A minibinder against a cupin domain

The target is a cupin domain, a compact barrel of beta strands. Its binding site is a largely hydrophobic face of those strands, bordered by polar side chains.

Target sequence: MTDVSHGPATTGPAGTHEELGPVGQEIVFENDRVRVWHIRLEPGERQPLHRHDHPYLVVAVQGAKNVVQTVDGTRIDADEPTGGVVYRDPGAVHMLTNVGDTTYLARLVELK

Starting binder, a minibinder of 63 residues: MRSRYRRNPRGEPYTYEEIKRIFEEEARRLGISEDAIYLLYEFFRELLTPEELARVMEAILRV

A model of the two together, with the target as the first chain:
């Protein structure tokens, strides 16, 4: 009976508490309009729980078979082909795991 | 940080088309689709100067 508990934004998918981390691993470019993050996930690696406060694009420089997990434990298949570009509205709170057998390389572009 | 995309070989500011051509060649080497490159250029050209666009494209493509 916890589906009404929207308070802990840091609760992880398995009911563990996890602090929000950044949307990427390293900022590789930033000005007053855009911020570009590097993301690299080897098979089995996870981008920790994070919140998207900006509209953003994800560019899969090298794609992978990923799973997105939201704070309520929902798992969503997120297969990302190499060269793919997707746009997302802000607001999601989730984490990303590479569940495939190839390296995921991405650039995440925030629109300030 | 100074950008090497300030002037083209003729000493003039780069055009959007010159920037697009440079990074289409890079994208082809990496196997990134030309459609993705067009999407990025179409999305950013009203937000960024050619120099800024080149810096963003470099940040995206040169891992």

The binder meets the site mainly through its second and third helices. All structures and outcomes here are computed, and none has been checked by experiment.

The first mutant has aspartate in place of Ser33, tyrosine in place of Phe44 and aspartate in place of Ala59. Ser33 grazes the target's Gly83, Phe44 rests on its Leu57, Val109 and Leu111, and Ala59 lies against its Val36 while making a backbone hydrogen bond to its Arg107. The swaps are predicted to diminish binding. No reliable pose emerges, perhaps because polar groups land on an oily surface.

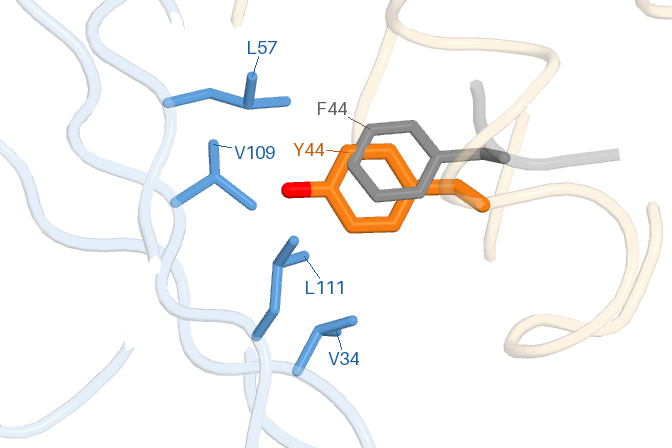
Tyrosine in place of Phe44 near the target's Leu57, Val109 and Leu111, with the old side chain gray, the new one orange and target residues blue. Here and below, any dashes link polar atoms that lie close in one sampled model; the discussion ignores those that don't recur across predictions.

Next comes phenylalanine in place of Leu47, whose backbone hydrogen-bonds to the target's Arg33. Predicted binding is about the same. The bond survives and the ring reaches the target's Leu111, to no evident benefit.

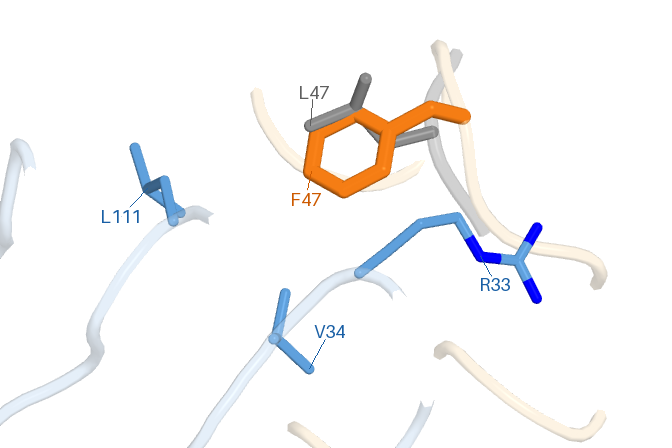
Phenylalanine in place of Leu47, with the target's Arg33, Val34 and Leu111.

Valine in place of Phe44 shrinks the side chain covering the target's Leu57, Val109 and Leu111. This is predicted to leave binding essentially unchanged. Valine only brushes the latter two, so the ring seems dispensable at this stage.

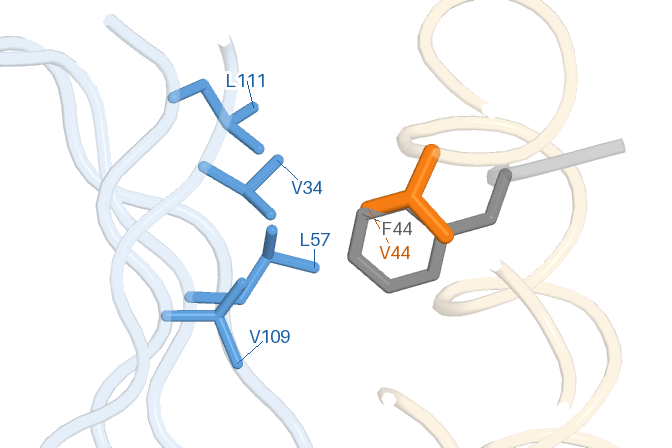
Valine in place of Phe44, with the target's Leu57, Val109 and Leu111.

Phenylalanine in place of Leu47, beside the target's Arg33, returns with isoleucine in place of Ala59, which sits against the target's Val36. The pair is predicted to diminish binding, and the model cannot place the binder with confidence. Since Phe47 alone is neutral, isoleucine probably crowds a spot that suits alanine.

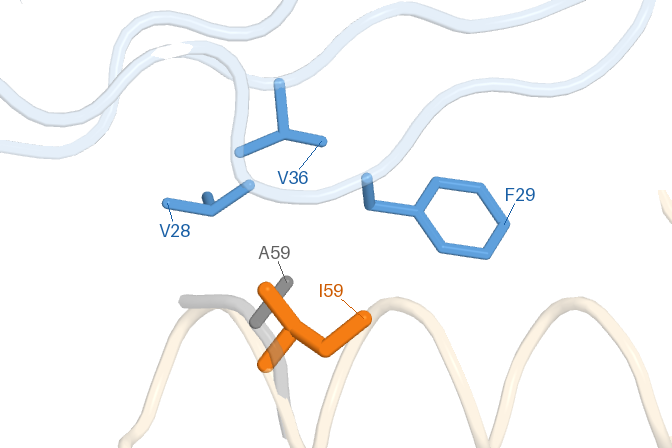
Isoleucine in place of Ala59, with the target's Val28, Phe29 and Val36.

Another mutant puts tyrosine in place of that same Ala59 and asparagine in place of Glu52, which forms a salt bridge with the target's Arg33. Diminished binding is predicted, again without a dependable pose. Crowding, the lost charge or both could be responsible.

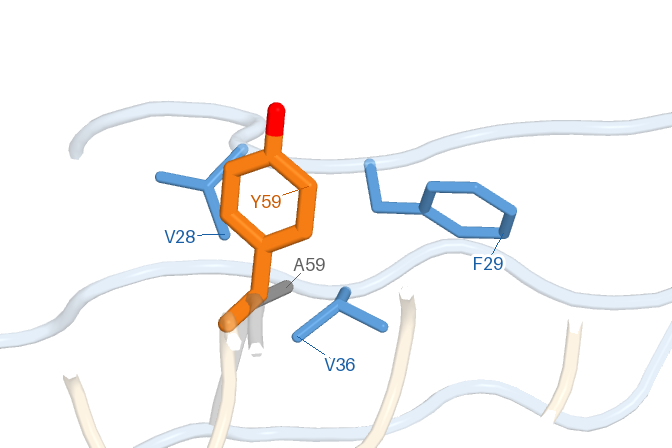
Tyrosine in place of Ala59, with the target's Val28, Phe29 and Val36.

Glutamine in place of Arg55 alters a third-helix residue lying on the target's Phe29. The swap is predicted to boost binding, and this mutant becomes the best design so far. Glutamine keeps the contact, so packing does not explain the gain; shedding a positive charge near a site bearing arginines may help.

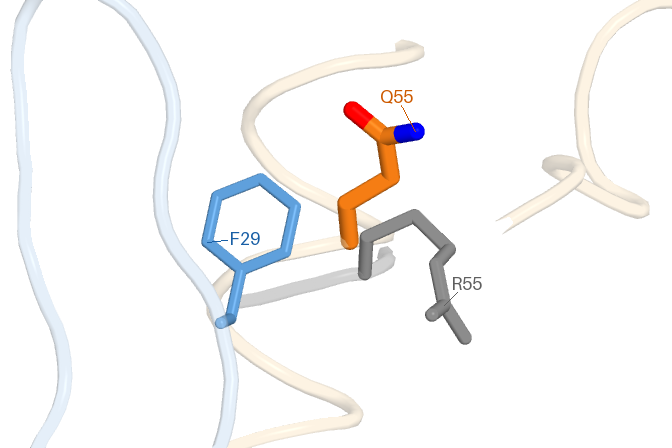
Glutamine in place of Arg55, with the target's Phe29.

With Gln55 carried forward, the next mutant has valine in place of Leu40, isoleucine in place of Arg62 and alanine in place of Val63. Leu40 presses on the target's Val59, Arg62 makes a backbone hydrogen bond to its Arg107, and Val63 skims its Val61 and Arg107. Together they are predicted to diminish binding. Ala63 finds the target's Val28, but Val40 scarcely reaches its partner and Ile62 has no lasting contact; either loss could matter.

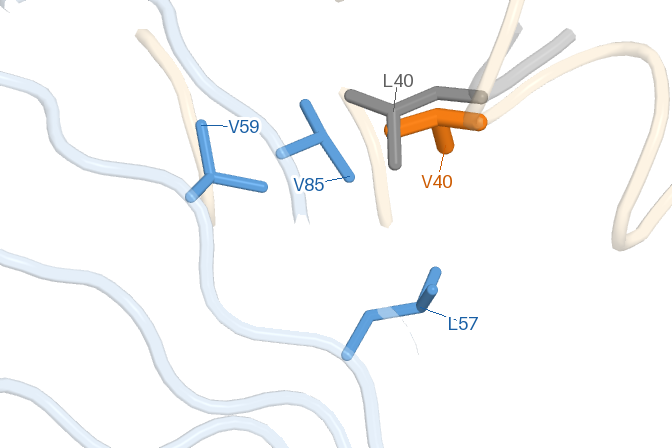
Valine in place of Leu40, with the target's Leu57, Val59 and Val85.

Valine in place of Leu40 is then combined with aspartate in place of Met1 and valine in place of Leu48. The old residues touch the target's Val59, Phe29 (faintly) and Arg33, respectively. The prediction is for diminished binding. Val48 keeps its contact, but Asp1 has no steady partner, Val40 only grazes the target's Leu57, and the binder's Phe44 shifts from that residue toward the target's Val34. A shortened side chain at binder position 40 is a plausible contributor.

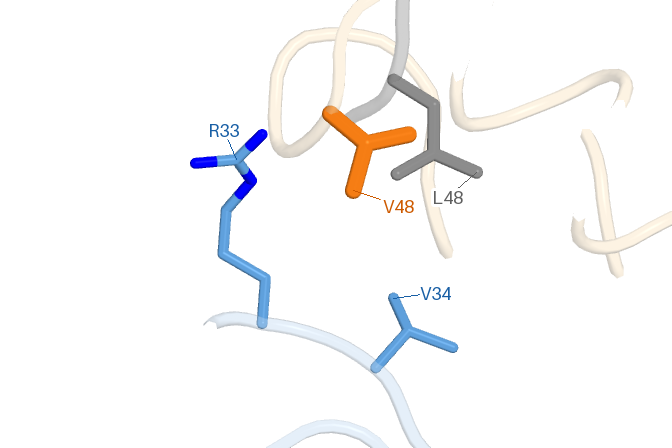
Valine in place of Leu48, with the target's Arg33 and Val34.

Tyrosine in place of Phe44, over the target's Leu57, Val109 and Leu111, now accompanies leucine in place of Glu52, the partner of the target's Arg33. This mutant is predicted to diminish binding. Tyr44 retains only Leu111, and Leu52 trades the salt bridge for contact with the target's Phe29 and Asn31. The binder's Phe43 and Arg62 also lose contacts, suggesting a wider disturbance that cannot be assigned to one swap.

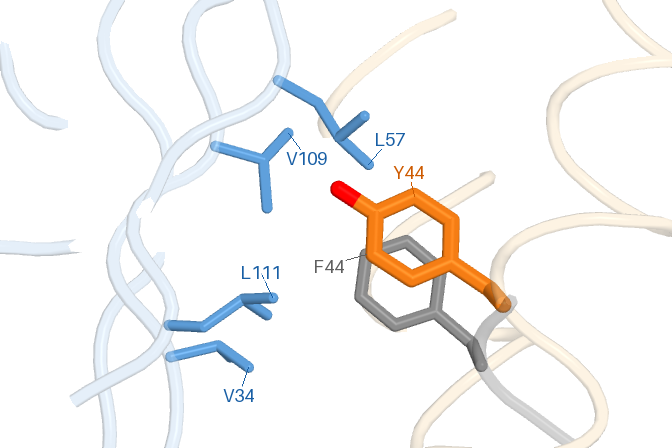
Tyrosine in place of Phe44, with the target's Leu57, Val109 and Leu111.

Phenylalanine in place of Leu40 enlarges the residue resting on the target's Val59. On its own, it is predicted to diminish binding. The ring settles on the target's Leu57 and Val109 instead, and the binder's Ala59 leaves the target's Phe29. The added bulk may change how the helices sit.

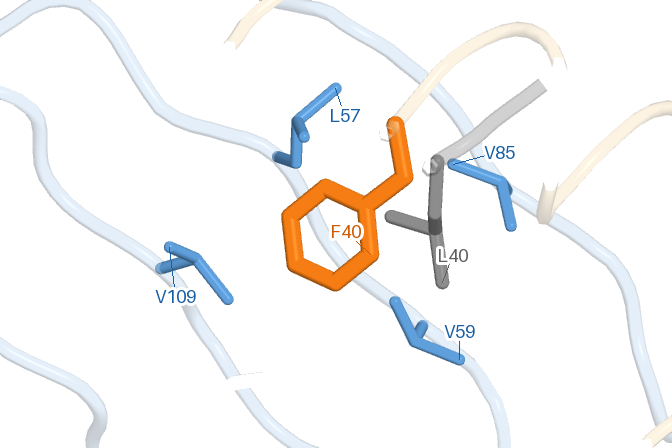
Phenylalanine in place of Leu40, with the target's Leu57, Val59 and Val109.

Alanine in place of Leu39 trims a residue with no consistent target contact. Predicted binding hardly moves. Alanine makes no lasting contact either, which probably explains the indifference.

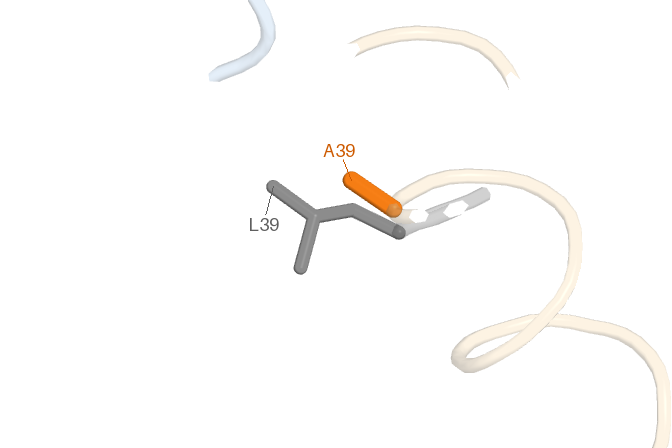
Alanine in place of Leu39, with no target residue close enough to be drawn.

Isoleucine in place of Leu40 reshapes the side chain on the target's Val59. No real change in binding is predicted. Isoleucine moves to the target's Val85 and, although the binder's Ala59 and Arg62 lose contacts, an aliphatic group of leucine's size appears adequate.

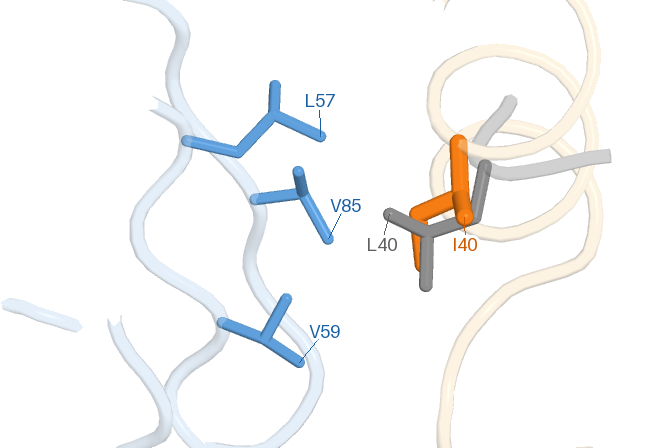
Isoleucine in place of Leu40, with the target's Leu57, Val59 and Val85.

Phenylalanine in place of Leu40 is next paired with asparagine in place of Glu52, changing the partners of the target's Val59 and Arg33. The combination is predicted to diminish binding sharply. No credible pose remains. The drop exceeds that for Phe40 alone, which suggests that the salt bridge helps hold the binder in position.

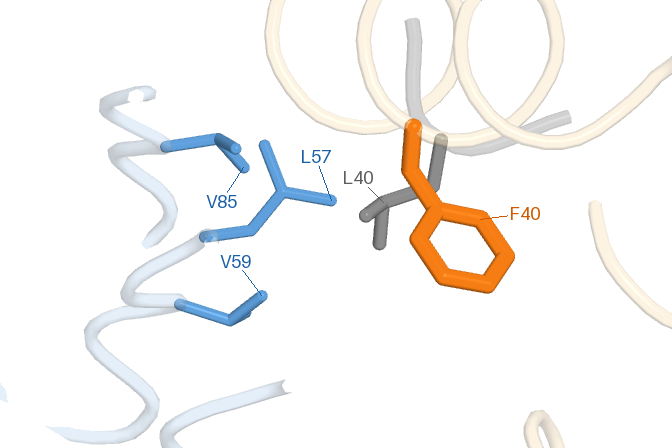
Phenylalanine in place of Leu40, with the target's Leu57, Val59 and Val85.

A further mutant has methionine in place of Ala36, isoleucine in place of Leu47 and phenylalanine in place of Leu61. Ala36 touches the target's Val85, Leu47 now only brushes its Arg33, and Leu61 has no steady partner. The set is predicted to boost binding and becomes the best design so far. Met36 spans the target's Gly83 and Val85, Ile47 grazes its Arg33 and Leu111, and Phe61 stays clear. The binder's Glu52 gains a hydrogen bond to the target's Asn31, while Phe44 and Ala59 each give up some packing. Methionine's reach is a plausible benefit, but no swap is isolated.

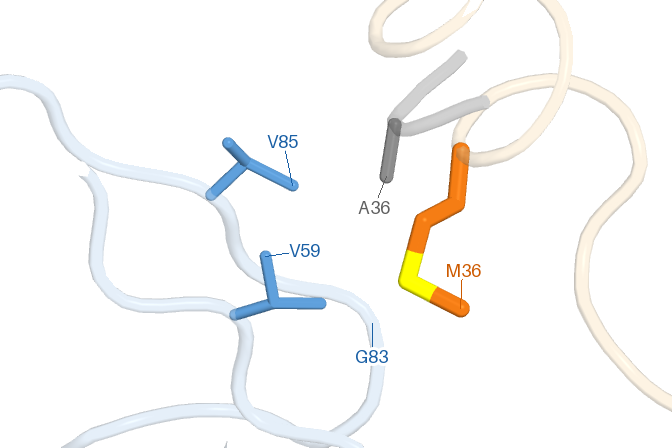
Methionine in place of Ala36, with the target's Val59, Gly83 and Val85.

Onto this design go leucine in place of Met1, which skims the target's Val28, and valine in place of Leu39, which now lies on its Val85. A boost in binding is predicted, making this the best design so far. Leu1 has no stable contact and Val39 stays on Val85. The binder's Ala59 regains the target's Phe29, and its Ile60 adds a backbone hydrogen bond to the target's Arg107, so the gain may come indirectly from a better-seated third helix.

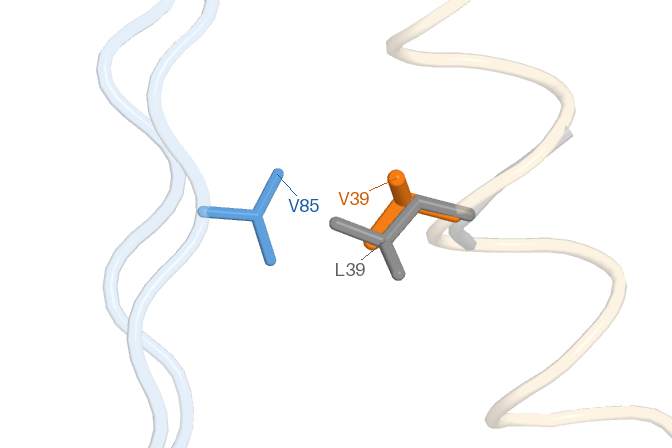
Valine in place of Leu39, with the target's Val85.

Keeping those changes, another mutant has alanine in place of Val39, leucine in place of Phe44 and glycine in place of Glu46. Val39 touches the target's Val85, Phe44 its Leu57 and Val109, and Glu46 nothing consistently. These swaps are predicted to diminish binding. Ala39 keeps its contact, Leu44 holds only Leu57, and the binder's Phe43 slides from the target's Leu111 toward its Val85. Smaller residues were tolerated earlier at binder positions 39 and 44, so Gly46, still without a partner, may be loosening the helix, though the swaps could act jointly.

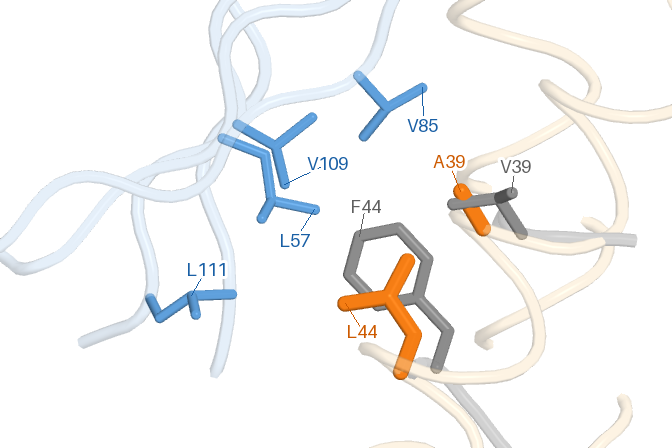
Leucine in place of Phe44 and alanine in place of Val39, with the target's Leu57, Val85, Val109 and Leu111.

Alanine in place of Leu40 cuts back a side chain that now covers the target's Val59 and Val85. This single swap is predicted to diminish binding greatly. Alanine holds neither, and the hydrogen bonds from the binder's Glu52 to the target's Asn31 and from its Ile60 to the target's Arg107 disappear. The binder's Phe61 reaches the target's Val59 without making up the loss, so Leu40 appears to anchor the interface.

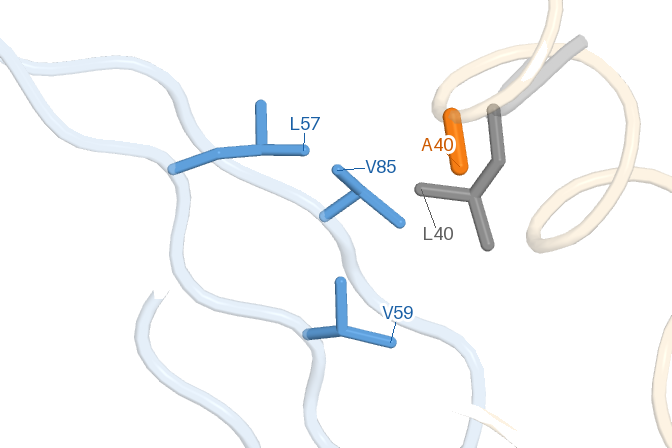
Alanine in place of Leu40, with the target's Leu57, Val59 and Val85.

The best design overall carries Leu1, Met36, Val39, Ile47, Gln55 and Phe61. It has a confidently modelled interface and is predicted to bind far better than the start.

Final binder: LRSRYRRNPRGEPYTYEEIKRIFEEEARRLGISEDMIYVLYEFFREILTPEELAQVMEAIFRV

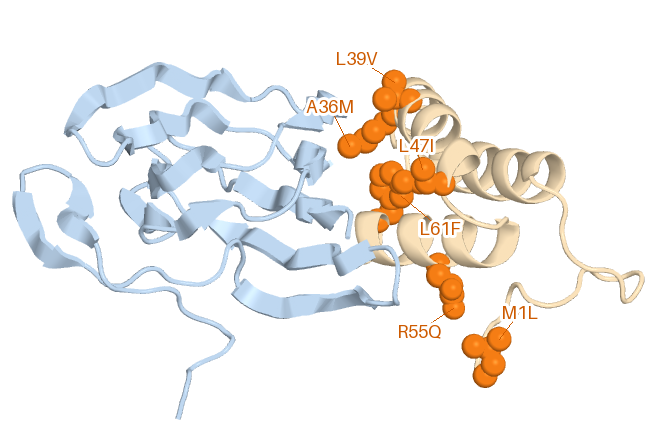
The final complex, with the target pale blue, the binder pale orange and side chains that differ from the start as orange spheres.

The predictions favor a hydrophobic second helix laid across the target's strands. Binder position 40 needs a medium aliphatic side chain, leucine or isoleucine, over the target's Val59 and Val85. Around it, the binder's Met36, Val39, Phe43 and Phe44 extend the cover from the target's Gly83 to its Leu57, Tyr87, Val109 and Leu111, with some latitude at positions 39 and 44. On the third helix, the predictions favor glutamate at 52 for the target's Arg33 and Asn31, glutamine over arginine at 55, and a small residue at 59 against the target's Phe29. The binder's Val56 and Ile60 add packing, and the backbone at 59, 60 and 62 hydrogen-bonds to the target's Arg107. The clearest things to avoid are alanine and phenylalanine at binder position 40. On evidence from combined swaps only, the predictions also disfavor valine there, removing the charge at 52, enlarging 59, tyrosine at 44 and glycine at 46.